Student: How does a small protein hold on to a site that combines an exposed strand, whose backbone needs hydrogen-bond partners, with helices bearing both greasy and charged side chains? The target is a bacterial antibiotic biosynthesis monooxygenase, and its partner is a 93-residue minibinder.

Target sequence: MSDKIEITAFIQSVPGKAAELKQAIIELIKVTVEEPGCEVFKIFQCADDPERFVLWEVFSDAEAMKWHMEQEYTKEYFNLGLAQSTTATRHVELVV

Starting binder: STFTFYMPSKDENLSLEEVVEIIEQMIKDFKEEISEEDQEVMGLILMHQIGGIRKNHLTKEEKKIAKEKIKEFFKKYMKNSEFFVESFEKITQ

Predicted starting complex, target first:
């Protein structure tokens, strides 16, 4: 079993806050990708609904994800309260 | 495991008791729906979502009361409650 933590999150912005959420996530990406334990941290805006986003994140292990979640910039992001709901799925990569 | 973390809109005028009730139900649903092996990792997301819910809406005293009740819920429902209480404290400092 891989130690990696792989999560895809479908994020719904608070109504009318899509532009703010987009900018806040972009700023979060800039600092998160510099983390030694962050392997992937990419966001996509849904083509048919600007208030919906998809975040794909991969951390090298549970400790790396915990470290990310404890950073002040991560806490600041969540404290903005710009996401109305998040549906997160933990997954594993299928390799051929 | 998949879980939906829902946050009421800032425009909803929820009382402290209504906020606490929503959070308790979400913790119960999380415990039931998420496999034990995923609970700690996905629990970090849960704790952030809970920590941010209605922070600016509730008074300082109400936030303190809510935080203590949330820790009681972690102790009541989660098998590894110490992880949840300690991580929640750290994340919401």
């Amino acid at each position: 079993m891989s130690d990696k933590i792989e999560i895809t999150a479908f994020i719904q912005s608070v109504p009318g806050k899509a532009a703010e959420l987009k900018q806040a996530i972009i700023e979060l990406i800039k600092v998160t990708v510099e983390e030694p334990g962050c392997e992937v941290f990419k966001i996509f805006q849904c083509a048919d609904d600007p208030e919906r986003f998809v975040l794909w994140e991969v951390f090298s292990d549970a400790e790396a994800m915990k470290w990310h979640m404890e950073q002040e910039y991560t806490k600041e992001y969540f404290n903005l309260g710009l996401a109305q709901s998040t549906t997160a799925t933990r997954h594993v990569e299928l390799v051929v | 495991s998949t879980f939906t973390f829902y946050m009421p809109s800032k425009d909803e005028n929820l009382s402290l008791e209504e906020v606490v009730e929503i959070i308790e139900q979400m913790i119960k649903d999380f415990k039931e729906e998420i496999s034990e092996e995923d609970q700690e990792v996905m629990g970090l997301i849960l704790m952030h979502q809970i920590g941010g819910i209605r922070k600016n809406h509730l008074t300082k005293e109400e936030k303190k009361i809510a935080k203590e009740k949330i820790k009681e819920f972690f102790k009541k429902y989660m098998k590894n409650s110490e992880f949840f209480v300690e991580s929640f404290e750290k994340i919401t400092q």

Tutor: The structures and outcomes here all come from computation, with nothing measured. The binder's first strand pairs with the target's strand from Gln84 to Arg90. Its second helix lies against target Ile5, Met65, Met69 and Phe78, and binder Asp38 forms a salt bridge with target Arg90. Each design is compared with the parent, the best sequence so far.

Student: What do T2Q and F3V do together?

Tutor: Predicted affinity increases, and this design becomes the parent. On the binder's strand, Gln2 keeps threonine's hydrogen bond to target Thr89 and adds packing against Thr87. Binder Val3 retains the backbone bond to target Ala88. Either substitution could account for the gain.

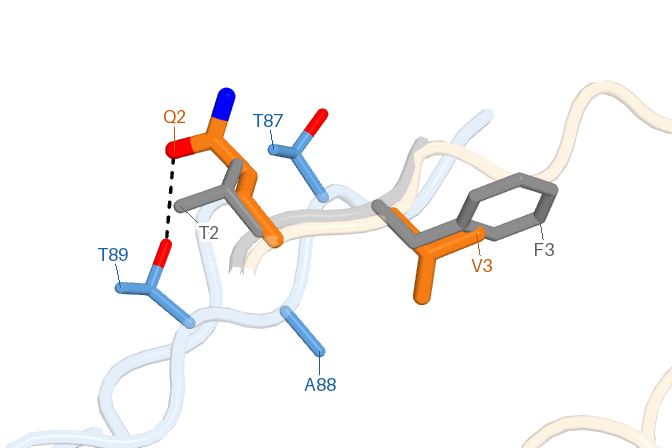
T2Q and F3V beside target Thr87, Ala88 and Thr89, with old side chains gray, new ones orange and target residues blue. The close-ups each come from a single predicted structure, whose polar contacts are dashed; the discussion ignores those that don't recur across predictions.

Student: How about Q2E with M7F?

Tutor: Predicted affinity is lower, so the parent stays. Binder Glu2 still bonds to target Thr89, and binder Phe7 keeps methionine's contacts with target Gln84. The contacts don't reveal whether the new charge or the ring is responsible.

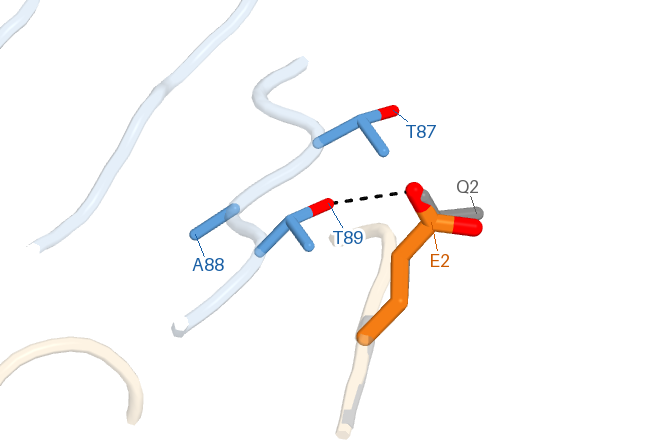
Q2E beside target Thr87, Ala88 and Thr89.

Student: And M42V, in the second helix?

Tutor: Predicted affinity is essentially unchanged, and Met42 stays. Methionine rests against target Ile7 and Ala88, whereas the shorter valine only grazes Ala88. That packing may add little, or a new contact between binder Lys55 and target Asn79 may offset its loss.

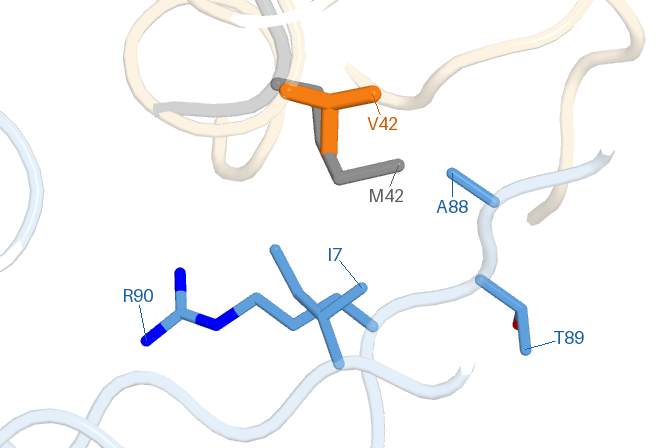
M42V with target Ile7, Ala88, Thr89 and Arg90.

Student: What happens with S1T and F5Q?

Tutor: The pair is predicted to destabilize the complex greatly and is dropped. In the parent, Ser1 and Phe5 make backbone bonds to target Arg90 and Thr86, respectively. The variant cannot be placed reliably, so its contacts are unknown, and neither substitution can be singled out.

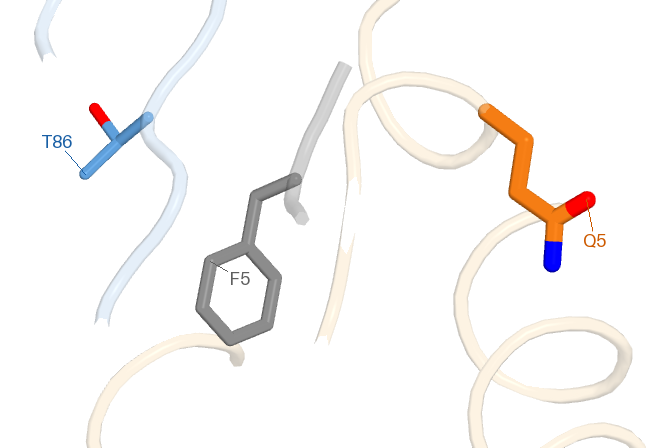
F5Q near target Thr86, with the variant overlaid on the parent's pose.

Student: What about K10L, in the loop after the strand?

Tutor: Predicted affinity decreases sharply, so Lys10 remains. Lysine hydrogen-bonds to the backbone of target Leu80 and lies against Gly81. Leucine just brushes Leu80, and its side chain cannot donate a hydrogen bond, which probably costs the loop its anchor.

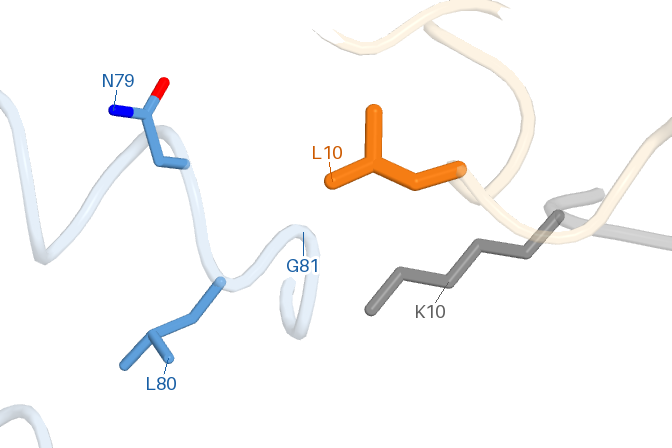
K10L near target Asn79, Leu80 and Gly81, with the parent overlaid on the new pose.

Student: Back on the strand, what does V3P do?

Tutor: It is predicted to destabilize the complex, and Val3 stays. The backbone bond to target Ala88 disappears, as does the one between binder Ser1 and target Arg90. Proline lacks an amide hydrogen and restricts the backbone, so it likely disrupts strand pairing.

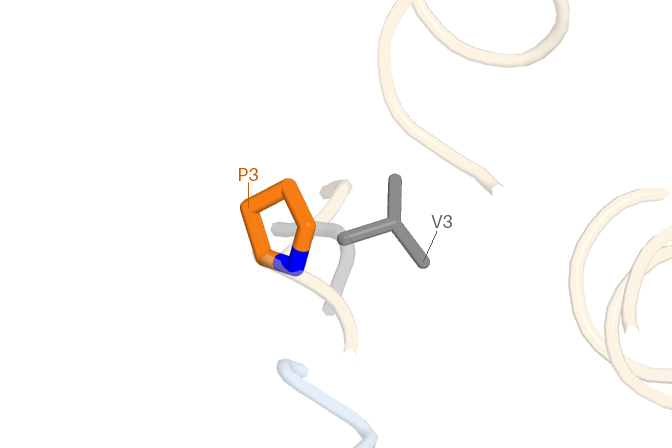
V3P, with the parent overlaid on the new pose.

Student: And H48V, in the second helix?

Tutor: Predicted affinity is higher, making this the parent. Histidine bonds to the backbone of target Met69 and contacts Met69, Thr74, Lys75 and Phe78, while valine touches only Met69 and Phe78. However, binder Ile45 now reaches target Ile7, and binder Ile91 reaches target Met69. A smaller residue may let the surrounding surface settle better.

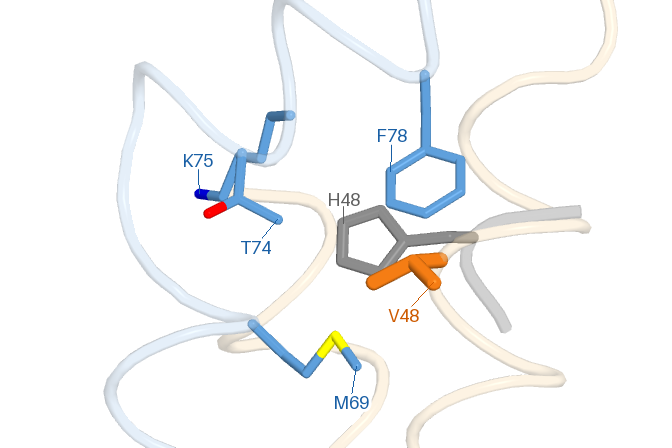
H48V among target Met69, Thr74, Lys75 and Phe78.

Student: What if V3F restores the starting residue?

Tutor: Predicted affinity decreases, so valine is kept. The backbone bond to target Ala88 survives, but binder Thr4 and Ile45 lose their packing against target Thr87 and Ile7, respectively. Compact, strand-favoring valine seems to fit better, suggesting that F3V contributes to the first design's gain.

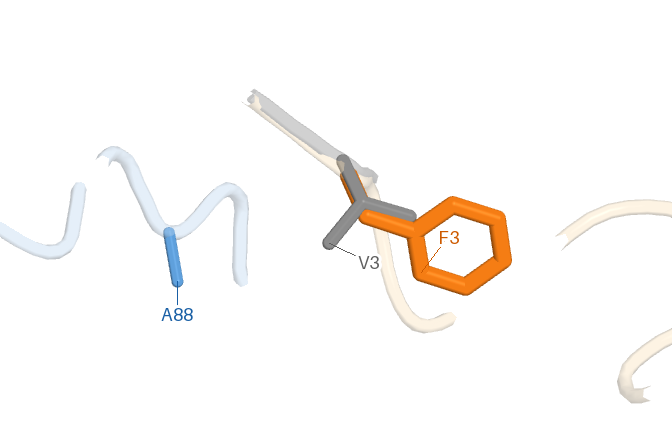
V3F beside target Ala88.

Student: How does Q49Y fare?

Tutor: Predicted affinity is much lower, and Gln49 stays. Tyrosine keeps glutamine's contact with target Phe78 and adds packing and a hydrogen bond to Thr86. Yet binder Ile45 and Ile91 lose target Ile7 and Met69, so the ring may wedge nearby surfaces apart.

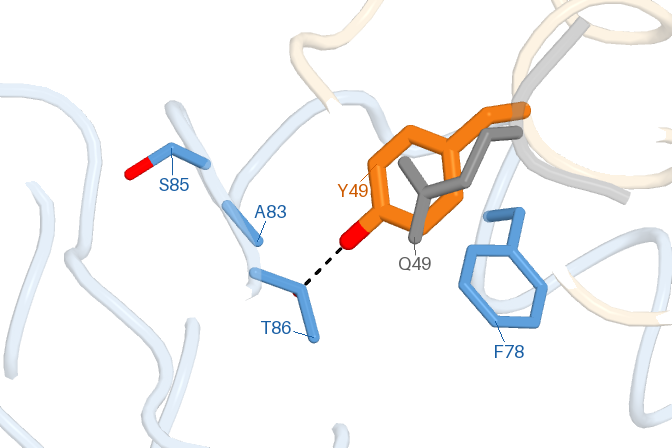
Q49Y with target Phe78, Ala83, Ser85 and Thr86.

Student: What does V48G do?

Tutor: It is predicted to stabilize the complex and is carried forward. Glycine scarcely reaches target Met69 and Phe78, against which valine packs, but binder Lys55 gains contact with target Asn79, and binder Asn56 bonds to that residue's backbone. Although glycine usually weakens helices, the trend from histidine to valine to glycine suggests that making room matters more here.

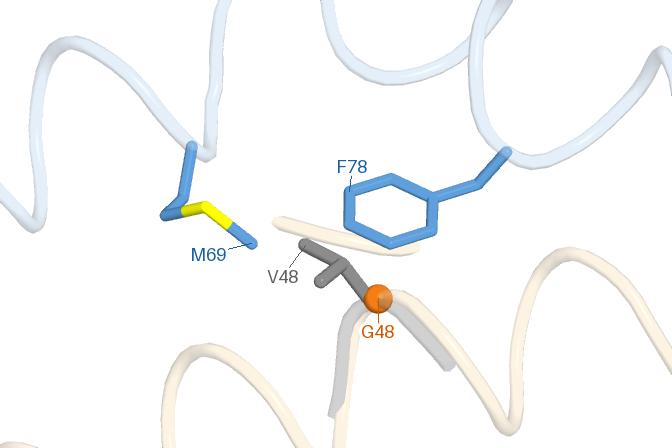
V48G beside target Met69 and Phe78.

Student: And T4L, on the strand?

Tutor: Predicted affinity decreases steeply, so Thr4 is retained. Threonine both packs against and hydrogen-bonds to target Thr87. Leucine has no hydroxyl and only skims target Ser85 through Thr87. Binder Ser1, Lys10 and Asn56 also lose hydrogen bonds, hinting at wider loosening.

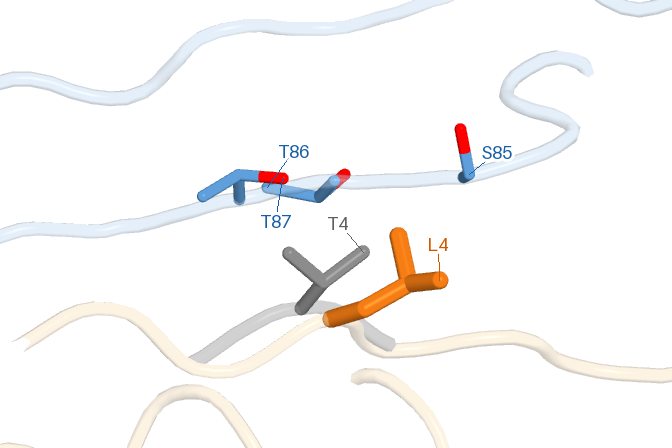
T4L opposite target Ser85, Thr86 and Thr87.

Student: What about K55G, in the second helix?

Tutor: Predicted affinity is far lower, and the parent stands. Lysine lies against target Asn79, while the variant has no dependable placement. Losing that contact, weakening the helix, or both could explain it.

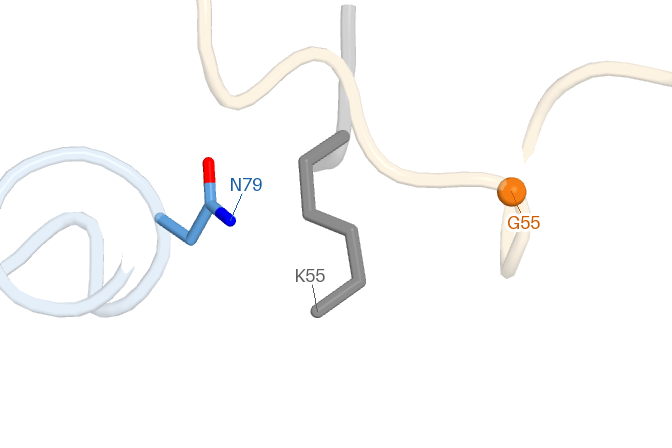
K55G near target Asn79, with the variant overlaid on the parent's pose.

Student: What comes of combining V3F and M7F?

Tutor: Together they are predicted to destabilize the complex, and neither is kept. Their backbone bonds to target Ala88 and Gln84 persist, but binder Asn56 loses its bond to target Asn79. Since V3F is unfavorable alone, the role of M7F remains unresolved.

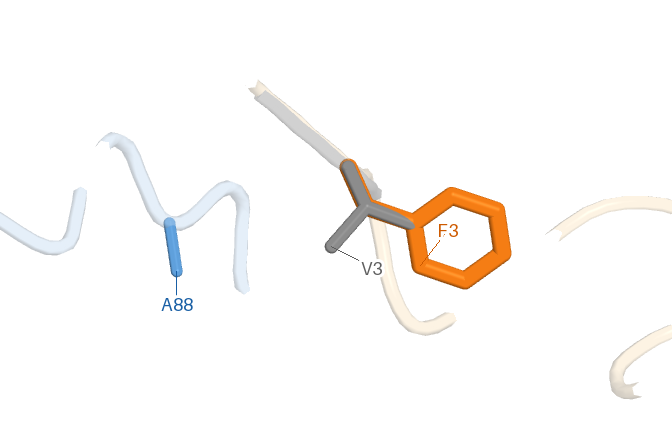
V3F next to target Ala88.

Student: How about V41M, in the second helix?

Tutor: There is a large decrease in predicted affinity, so Val41 stays. Valine sits against target Ile5 and Arg90, whereas methionine touches Ile5 and Ala62. Binder Lys55 and Asn56 both lose target Asn79, perhaps because the longer side chain nudges the helix.

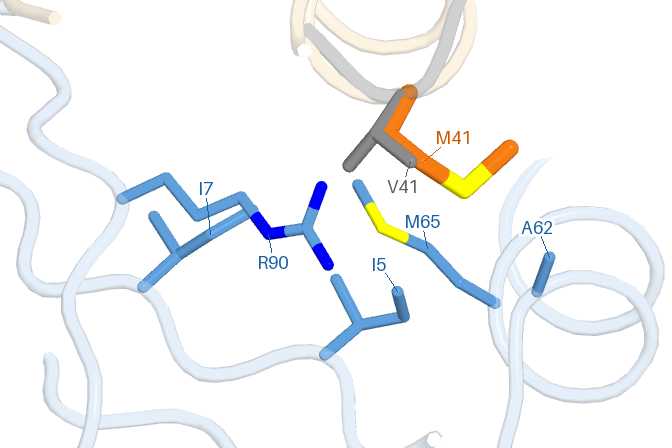
V41M among target Ile5, Ile7, Ala62, Met65 and Arg90.

Student: What does F5T do?

Tutor: Predicted affinity is much lower, and Phe5 remains. The backbone bond to target Thr86 holds, but binder Ser1 and Lys10 lose hydrogen bonds and Thr4 loses packing. The ring may help position the strand, which would also fit the design containing F5Q, though its own contacts don't show how.

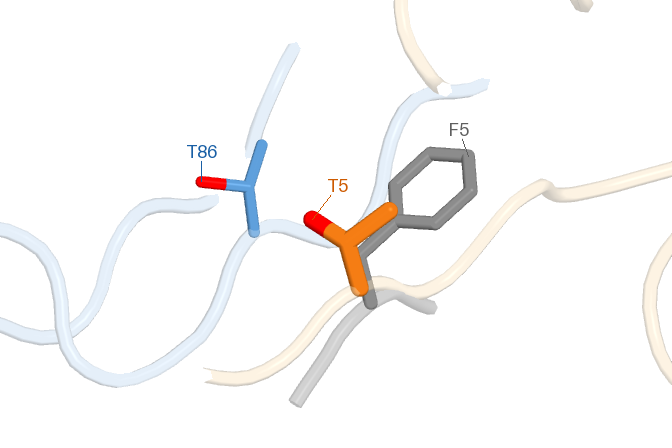
F5T beside target Thr86.

Student: And E86Q, in the binder's fourth helix?

Tutor: It is predicted to destabilize the complex severely, so Glu86 stays. Glutamate forms a salt bridge with target Lys66, while glutamine makes no lasting contact. The binder shifts, and its Lys10, Lys55 and Asn56 lose contacts. The two side chains are similar in size, which points to the charge.

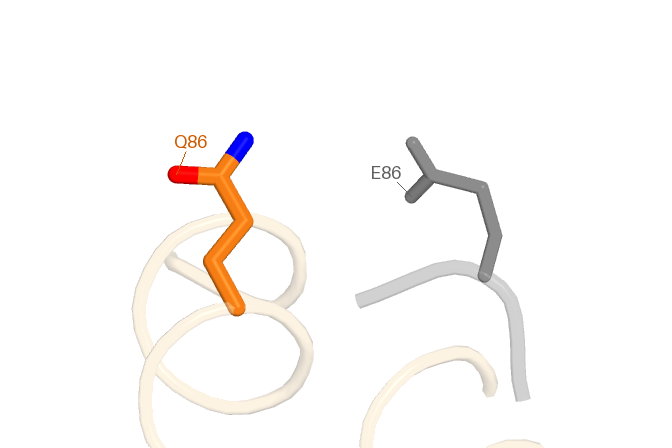
E86Q, with the parent overlaid on the new pose.

Student: Which design is best overall?

Tutor: The one carrying T2Q, F3V and H48G relative to the start. Its predicted affinity is far higher than the starting binder's, and its interface is modelled with confidence.

Final binder: SQVTFYMPSKDENLSLEEVVEIIEQMIKDFKEEISEEDQEVMGLILMGQIGGIRKNHLTKEEKKIAKEKIKEFFKKYMKNSEFFVESFEKITQ

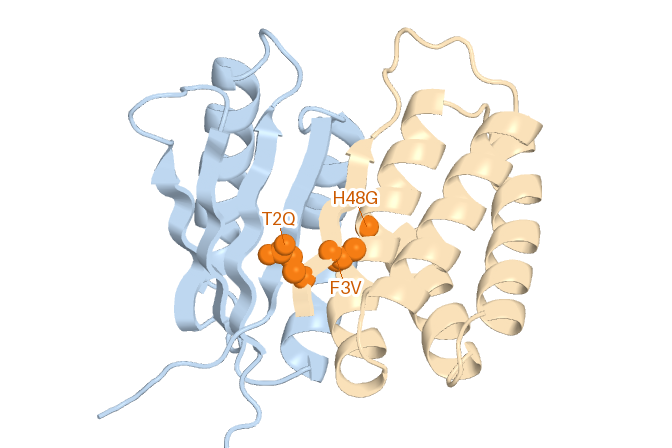
The final complex, with the target pale blue, the binder pale orange and side chains that differ from the start as orange spheres.

Student: So what does this target want from a binder?

Tutor: The predictions favor a strand paired with target Gln84 through Arg90, carrying compact Val3, hydroxyl-bearing Thr4 and aromatic Phe5. Binder Gln2 fits too, though its own contribution is uncertain. On the binder's second helix, they favor modest hydrophobic side chains such as Val41 and Ile45, minimal bulk at position 48, and Lys55 and Asn56 beside target Asn79. They also favor a hydrogen-bond donor at binder position 10 for the backbone of target Leu80, and a negative charge at binder position 86 for target Lys66.

They disfavor proline or phenylalanine at binder position 3, larger residues at 41 and 49, glycine at 55, and leucine in place of the polar anchors at 4 and 10. A residue that touches more of the target can still lower predicted affinity, so judge each substitution by what happens across the whole interface.